# Swapping side chains in an antibody Fv against the Rho-binding antiterminator

The target was the Rho-binding antiterminator, with this sequence: MKRLKVIIKDQFDKELIALAKVRPMNDHVLELHKSVEHIEIDDEIILPNMDLLYENPKDGKIYKLVGPFSEE

The starting Fv, numbered sequentially along each of VH and VL, was: VH: QVQLVQSGAEVKKPGSSVKVSCKASGGNFRKDIMHWVRQAPGQGLEWMGEITVKIGKTDYNQRFKGRVTITADESTSTAYMELSSLRSEDTAVYYCARSELFEISVYLDIWGQGTLVTVSS VL: DIVMTQTPLSLSVTPGQPASISCRSSQSLLDINGINQLHWYLQKPGQSPQLLIYEASKRFSGVPDRFSGSGSGTDFTLKISRVEAEDVGVYYCMQSFDDPDTFGQGTKLEIK

All structures here are computer models of the antibody with its target, and all binding outcomes were predicted from them, not measured.

## 1. VL aspartate 101 to tyrosine

Swapping VL aspartate 101 to tyrosine was computed to be unfavorable relative to the starting design. Asp101, in CDR-L3, had formed a salt bridge with the target's Lys2, whereas the tyrosine mutant could not be placed with confidence. Removing a negative charge beside a lysine and adding a bulky ring could both have hurt, although the uncertain model could not tell these causes apart. The starting design remained the running best.

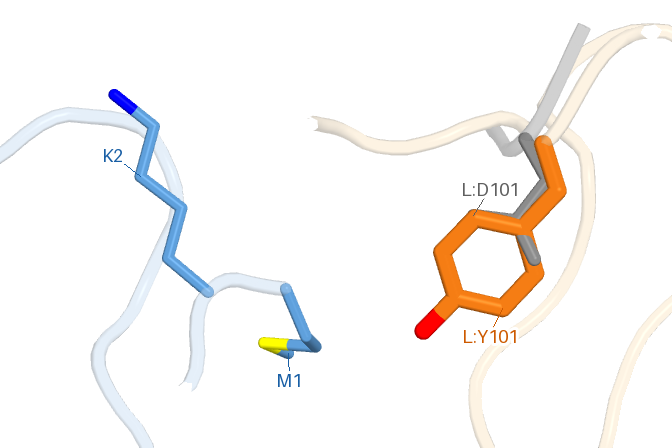
VL aspartate 101 to tyrosine, with the old side chain in gray, the new one in orange and the target's Met1 and Lys2 in blue. Throughout, dashed lines are the polar contacts of just the one model drawn; the text goes by what most predictions agree on, which may be fewer bonds.

## 2. VH valine 106 to glutamate

The change of VH valine 106 to glutamate, in CDR-H3, was computed to be favorable. Valine had only grazed the target's Lys2 and Arg3, while glutamate formed salt bridges with both. A short hydrophobic side chain offers little to positively charged neighbors, so the longer, acidic one was probably a better match.

The surroundings adjusted too. VL Asn33 gained a hydrogen bond to the backbone of target Arg3, and VH Lys31 settled against target Asp43. VH Glu50 lost its salt bridge with target Lys2, and VH Asp59 lost its bridge with target Lys21 but also escaped the like charge of target Glu37. This mutant became the running best.

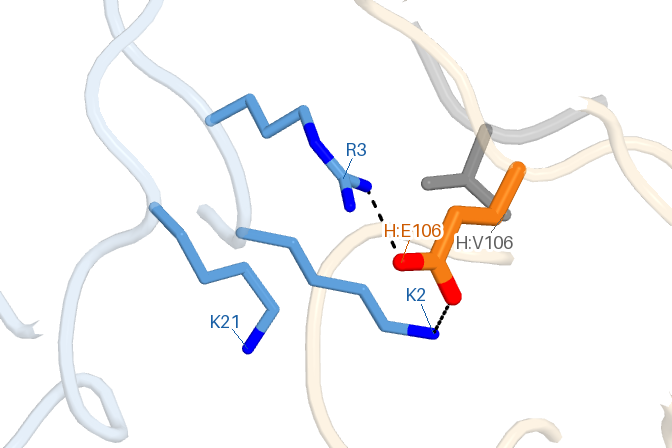
VH valine 106 to glutamate, beside the target's Lys2, Arg3 and Lys21.

## 3. VH isoleucine 55 to valine

Shortening VH isoleucine 55 to valine gave an unfavorable computed outcome. In this CDR-H2 position, both side chains rested against the target's Ile45. Valine is one carbon smaller and probably buried less of that hydrophobic surface, so a contact may survive a swap and still contribute less. The running best kept Ile55.

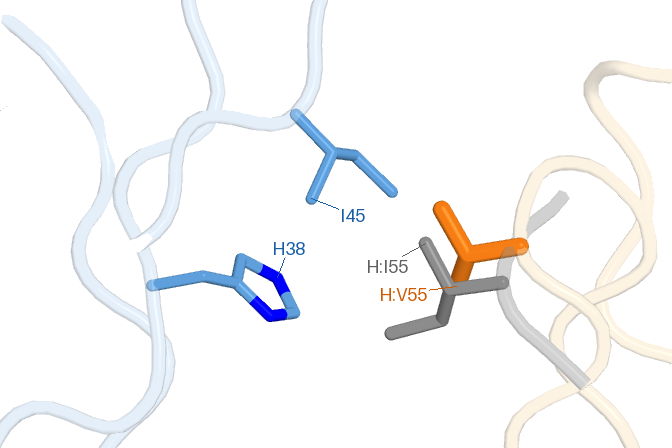
VH isoleucine 55 to valine, near the target's His38 and Ile45.

## 4. VH isoleucine 55 to tryptophan

Enlarging VH isoleucine 55 to tryptophan was computed to be strongly unfavorable. Isoleucine had lain against target Ile45, but no reliable arrangement emerged for the tryptophan mutant. Taken with the valine result, this suggested that the position needed a particular size and shape as well as hydrophobicity, with a broad, rigid ring being hard to accommodate. Ile55 stayed.

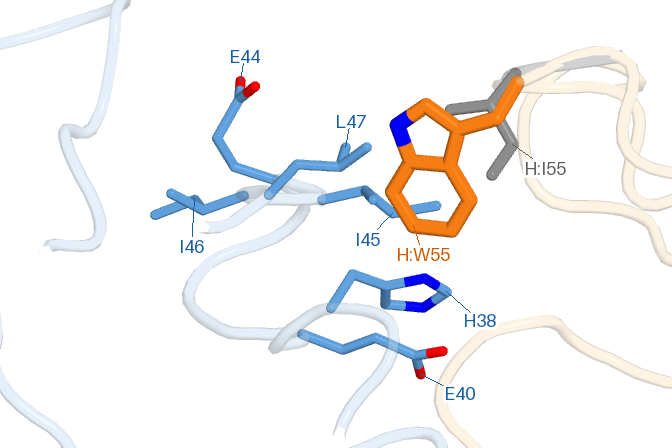
VH isoleucine 55 to tryptophan, laid onto the earlier design's pose among the target's His38, Glu40, Glu44, Ile45, Ile46 and Leu47.

## 5. VL isoleucine 32 to leucine

In CDR-L1, the swap of VL isoleucine 32 to leucine was computed to be favorable. Isoleucine had touched the target's Met1 and Leu4, and leucine touched only Met1, so the contacts did not explain the gain. The two residues are isomers that branch at different carbons, and leucine may simply have sat more comfortably in the loop. VL Leu32 joined VH Glu106 in the running best.

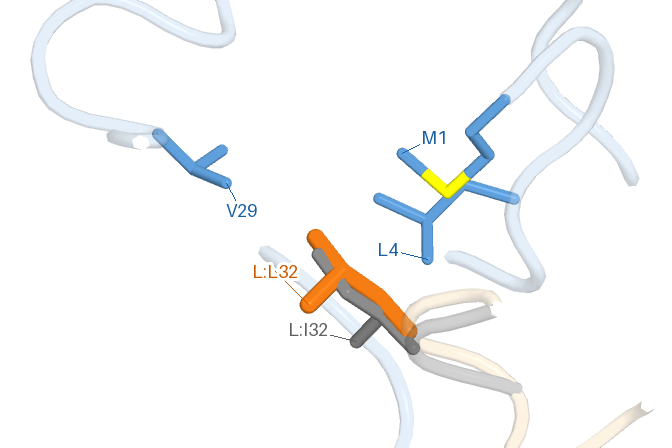
VL isoleucine 32 to leucine, with the target's Met1, Leu4 and Val29.

## 6. VL asparagine 33 to leucine

The mutant taking VL asparagine 33 to leucine was computed to be highly unfavorable. Asn33, also in CDR-L1, had hydrogen-bonded to the backbone of the target's Arg3 and Lys5 while leaning on Leu4 between them. With leucine, the model gave no trustworthy placement. Leucine is close to asparagine in size, but its side chain cannot form hydrogen bonds, so the polar amide was probably what suited this target strand. The swap was dropped.

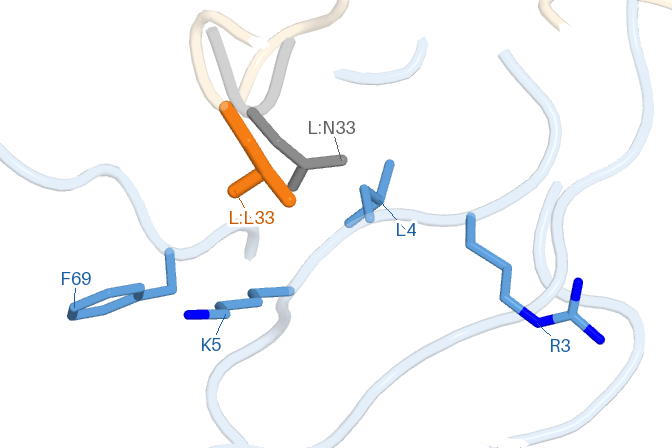
VL asparagine 33 to leucine, alongside the target's Arg3, Leu4, Lys5 and Phe69.

## 7. VH glutamate 50 to tryptophan

For VH glutamate 50 to tryptophan, in CDR-H2, the computed effect was strongly unfavorable. Glu50 had only brushed the target's Lys2 in the running best, and tryptophan made a new contact with target Lys21.

Elsewhere, however, VH Phe102 lost its backbone hydrogen bond to target Glu40 and its contact with target Glu44. VL Asn33 gave up its bond to the target backbone at Arg3, gaining one at Phe69 and a contact with Lys5. The large ring seemed to have shifted the fit across the interface, a reminder that a residue with little contact may still have little room to grow. Glu50 was retained.

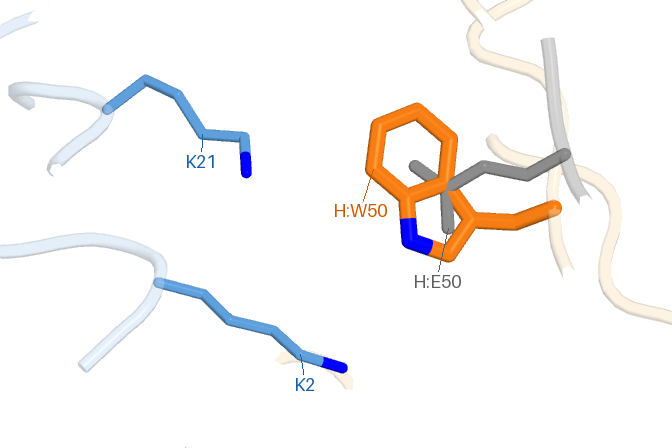
VH glutamate 50 to tryptophan, next to the target's Lys2 and Lys21.

## 8. VL asparagine 33 to glutamate

Changing VL asparagine 33 to glutamate was computed to be unfavorable. Glutamate preserved the contact with target Leu4 and the hydrogen bond to the backbone of target Lys5, and it also lay against that lysine, but the bond to the Arg3 backbone was gone. VH Ile104 meanwhile traded its contacts with target Lys5 and Leu19 for one with Arg3. Glutamate is longer than asparagine and its charged side chain cannot donate a hydrogen bond, which may have made it only a partial substitute. The running best kept Asn33.

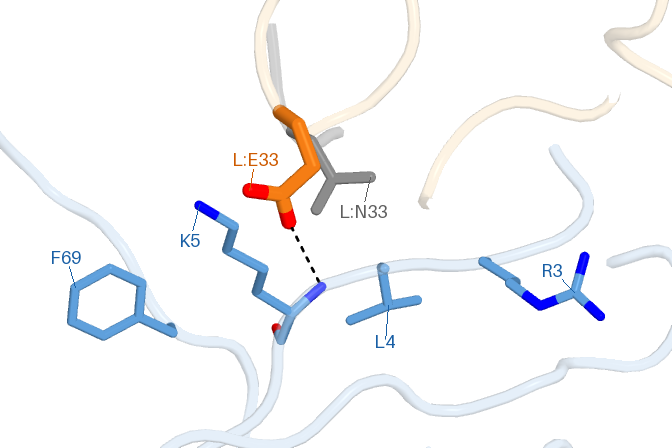
VL asparagine 33 to glutamate, shown with the target's Arg3, Leu4, Lys5 and Phe69.

## 9. VL aspartate 31 to glycine

Cutting VL aspartate 31 to glycine was computed to be very unfavorable. Asp31, in CDR-L1, had sat against the target's Met1, while glycine made no lasting contact. Hydrogen bonds to the target backbone also disappeared, from VL Asn33 to Arg3, from VL Phe97 to Met1 and from VH Lys54 to Asp43.

New salt bridges from VH Glu50 and Asp59 to target Lys21 did not make up the difference, and Asp59 again came near the like charge of target Glu37. Glycine adds backbone flexibility, so the swap may have loosened the loop as well as removing a contact. It was not carried forward.

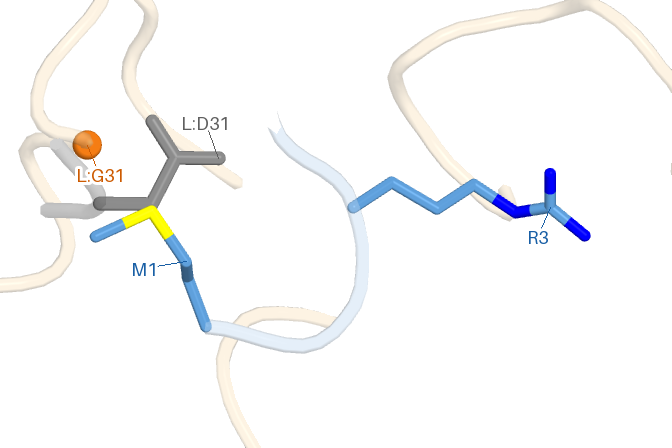
VL aspartate 31 to glycine, near the target's Met1 and Arg3.

## 10. VH glutamate 106 to glutamine

A strongly unfavorable outcome was computed for VH glutamate 106 to glutamine. Glutamine touched the target's Met1 and Arg3 and hydrogen-bonded to Arg3, but the salt bridges with Lys2 and Arg3 were lost. So were the bonds from VL Asn33 and VL Asp98 to the target backbone at Arg3 and Met1, respectively.

Glutamine has nearly the shape of glutamate without the charge, which makes this an informative comparison. Since both it and valine did worse than glutamate, negative charge was the likely source of the advantage. Glu106 remained in place.

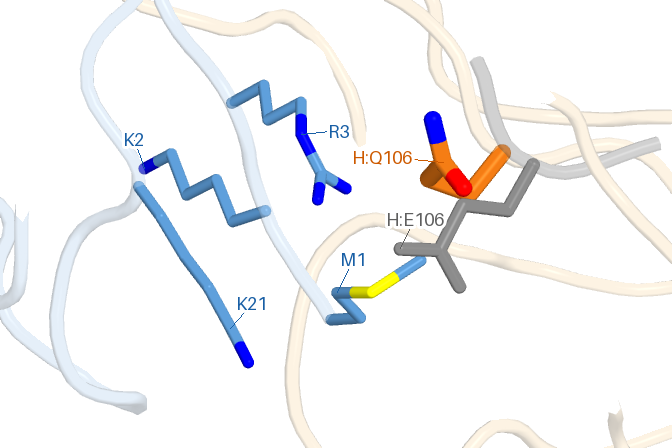
VH glutamate 106 to glutamine, among the target's Met1, Lys2, Arg3 and Lys21.

## 11. VL asparagine 33 to tyrosine

The swap of VL asparagine 33 to tyrosine was computed to be unfavorable by a wide margin. Tyrosine spread across the target's Leu4, Lys5 and Glu71 and kept a hydrogen bond to the Lys5 backbone, while VH Glu50 and Asp59 gained salt bridges with target Lys21. Like glutamate, though, it lacked the bond to the backbone of target Arg3. With leucine, glutamate and tyrosine all falling short, a compact amide appeared to matter more here than broader contact. Asn33 was kept.

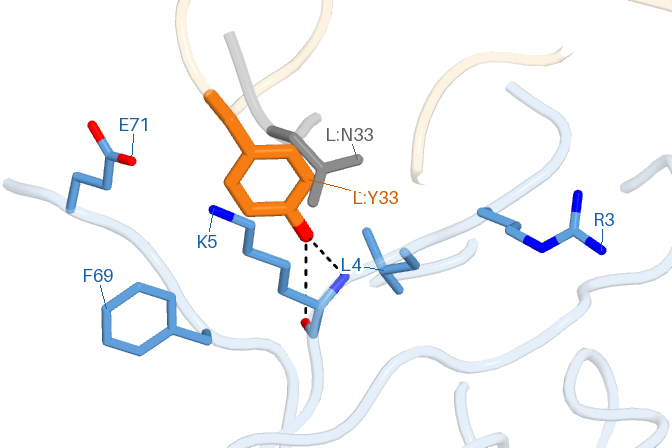
VL asparagine 33 to tyrosine, with the target's Arg3, Leu4, Lys5, Phe69 and Glu71.

## 12. VH phenylalanine 102 to tyrosine

Converting VH phenylalanine 102 to tyrosine, in CDR-H3, was computed to be strongly unfavorable. Phenylalanine had nestled against the target's Glu40, Asp43, Glu44 and Ile45, with its backbone hydrogen-bonded to Glu40. Tyrosine still touched Glu40 and Asp43 and bonded to the Asp43 backbone, but it lost the Glu40 hydrogen bond and the contacts with Glu44 and Ile45. VL Asn33 also lost its bond to target Arg3. Making room for the added hydroxyl probably displaced the ring from a close fit. The running best was unchanged.

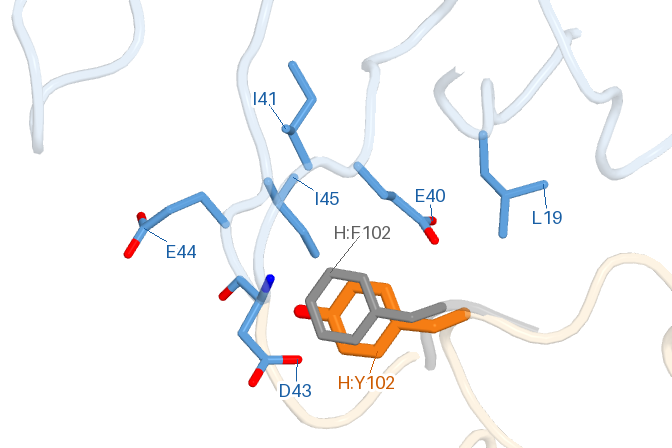
VH phenylalanine 102 to tyrosine, beside the target's Leu19, Glu40, Ile41, Asp43, Glu44 and Ile45.

## 13. VL aspartate 99 to tyrosine

The mutant changing VL aspartate 99 to tyrosine was computed to be favorable. Asp99, in CDR-L3, had formed a salt bridge with the target's Lys2. Tyrosine instead lay along Lys2 and reached target Lys21 with a hydrogen bond, while VL Phe97 lost its backbone bond to target Met1.

Lysine has a long hydrocarbon stem that an aromatic ring can cover, and Lys2 still had acidic partners in VH Glu106 and VL Asp101, so the lost charge may have been dispensable. The same swap at VL Asp101 had been unfavorable, showing how much position mattered. Tyr99 was carried into the running best.

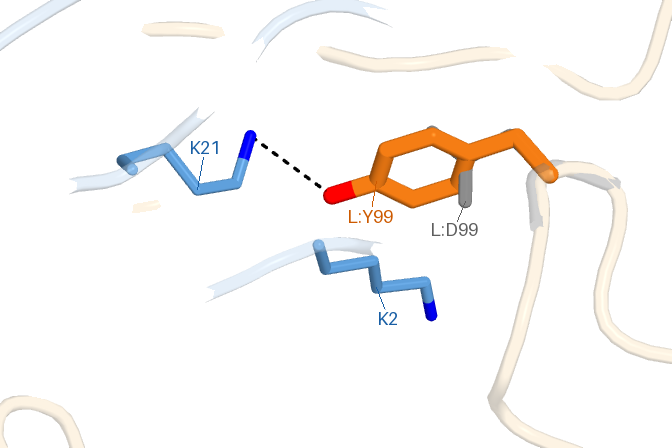
VL aspartate 99 to tyrosine, with the target's Lys2 and Lys21.

## 14. VH phenylalanine 102 to serine

Reducing VH phenylalanine 102 to serine had a highly unfavorable computed effect. Serine only skimmed the target's Leu19 and kept none of phenylalanine's contacts with Glu40, Asp43, Glu44 and Ile45. Nearby, VH Lys31, Lys54 and Leu101 lost their close packing with target Asp43, Glu44 and Ile45, respectively. New interactions, including a salt bridge from VH Lys54 to target Glu40, did not compensate. The ring appeared to anchor this whole patch, and Phe102 stayed.

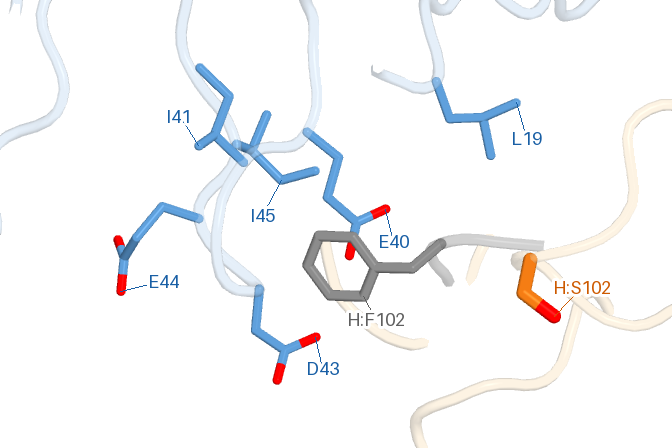
VH phenylalanine 102 to serine, near the target's Leu19, Glu40, Ile41, Asp43, Glu44 and Ile45.

## 15. VH phenylalanine 102 to arginine

Swapping VH phenylalanine 102 to arginine was computed to be strongly unfavorable. A positive charge might seem suited to the target's Glu40, Asp43 and Glu44, yet arginine formed no salt bridge with them and made only glancing contact with target Leu19. VH Lys31, Lys54 and Leu101 lost the same packing as in the serine mutant. Together, tyrosine, serine and arginine suggested that this acidic patch preferred a flat, nonpolar ring. The swap was discarded.

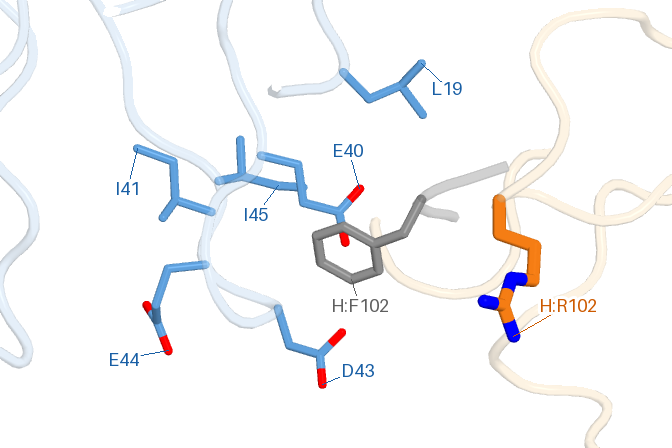
VH phenylalanine 102 to arginine, shown with the target's Leu19, Glu40, Ile41, Asp43, Glu44 and Ile45.

## The resulting design

The best design overall was mutant 13, which combined VH valine 106 to glutamate, VL isoleucine 32 to leucine and VL aspartate 99 to tyrosine. It was computed to be far more favorable than the start, and its interface was modeled with moderate confidence.

Its sequence was: VH: QVQLVQSGAEVKKPGSSVKVSCKASGGNFRKDIMHWVRQAPGQGLEWMGEITVKIGKTDYNQRFKGRVTITADESTSTAYMELSSLRSEDTAVYYCARSELFEISEYLDIWGQGTLVTVSS VL: DIVMTQTPLSLSVTPGQPASISCRSSQSLLDLNGINQLHWYLQKPGQSPQLLIYEASKRFSGVPDRFSGSGSGTDFTLKISRVEAEDVGVYYCMQSFDYPDTFGQGTKLEIK

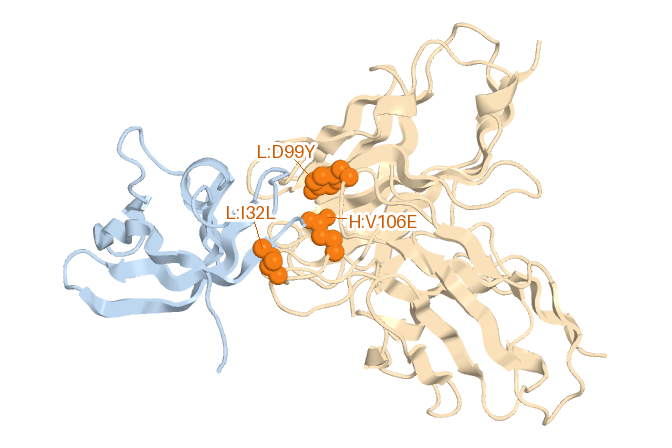
The whole final complex, with the target in pale blue, the binder in pale orange and the side chains that differ from the start as orange spheres.

## What this target wanted from a binder

Around the target's positively charged N-terminus, the predictions favored acidic side chains at selected positions: VH Glu106 for Lys2 and Arg3, and VL Asp101 for Lys2. At VL position 99 they preferred a tyrosine, which covered target Lys2 and bonded to Lys21. In CDR-L1 they favored VL Asp31 and Leu32 against target Met1, and the small amide of VL Asn33 along the target backbone at Arg3 and Lys5.

On the target's stretch from Glu40 to Ile45, they favored closely fitting nonpolar side chains, namely phenylalanine at VH position 102 and isoleucine at VH position 55. VH Lys31, Lys54 and Leu101 also lined this patch in the model, although no swap tested them.

The predictions argued against removing the charge of VH Glu106 or VL Asp101, putting tryptophan at VH position 50 or 55, and placing glycine at VL position 31. They also disfavored every replacement tried for VL Asn33, VH Ile55 and VH Phe102, even ones as modest as removing a carbon or adding a hydroxyl.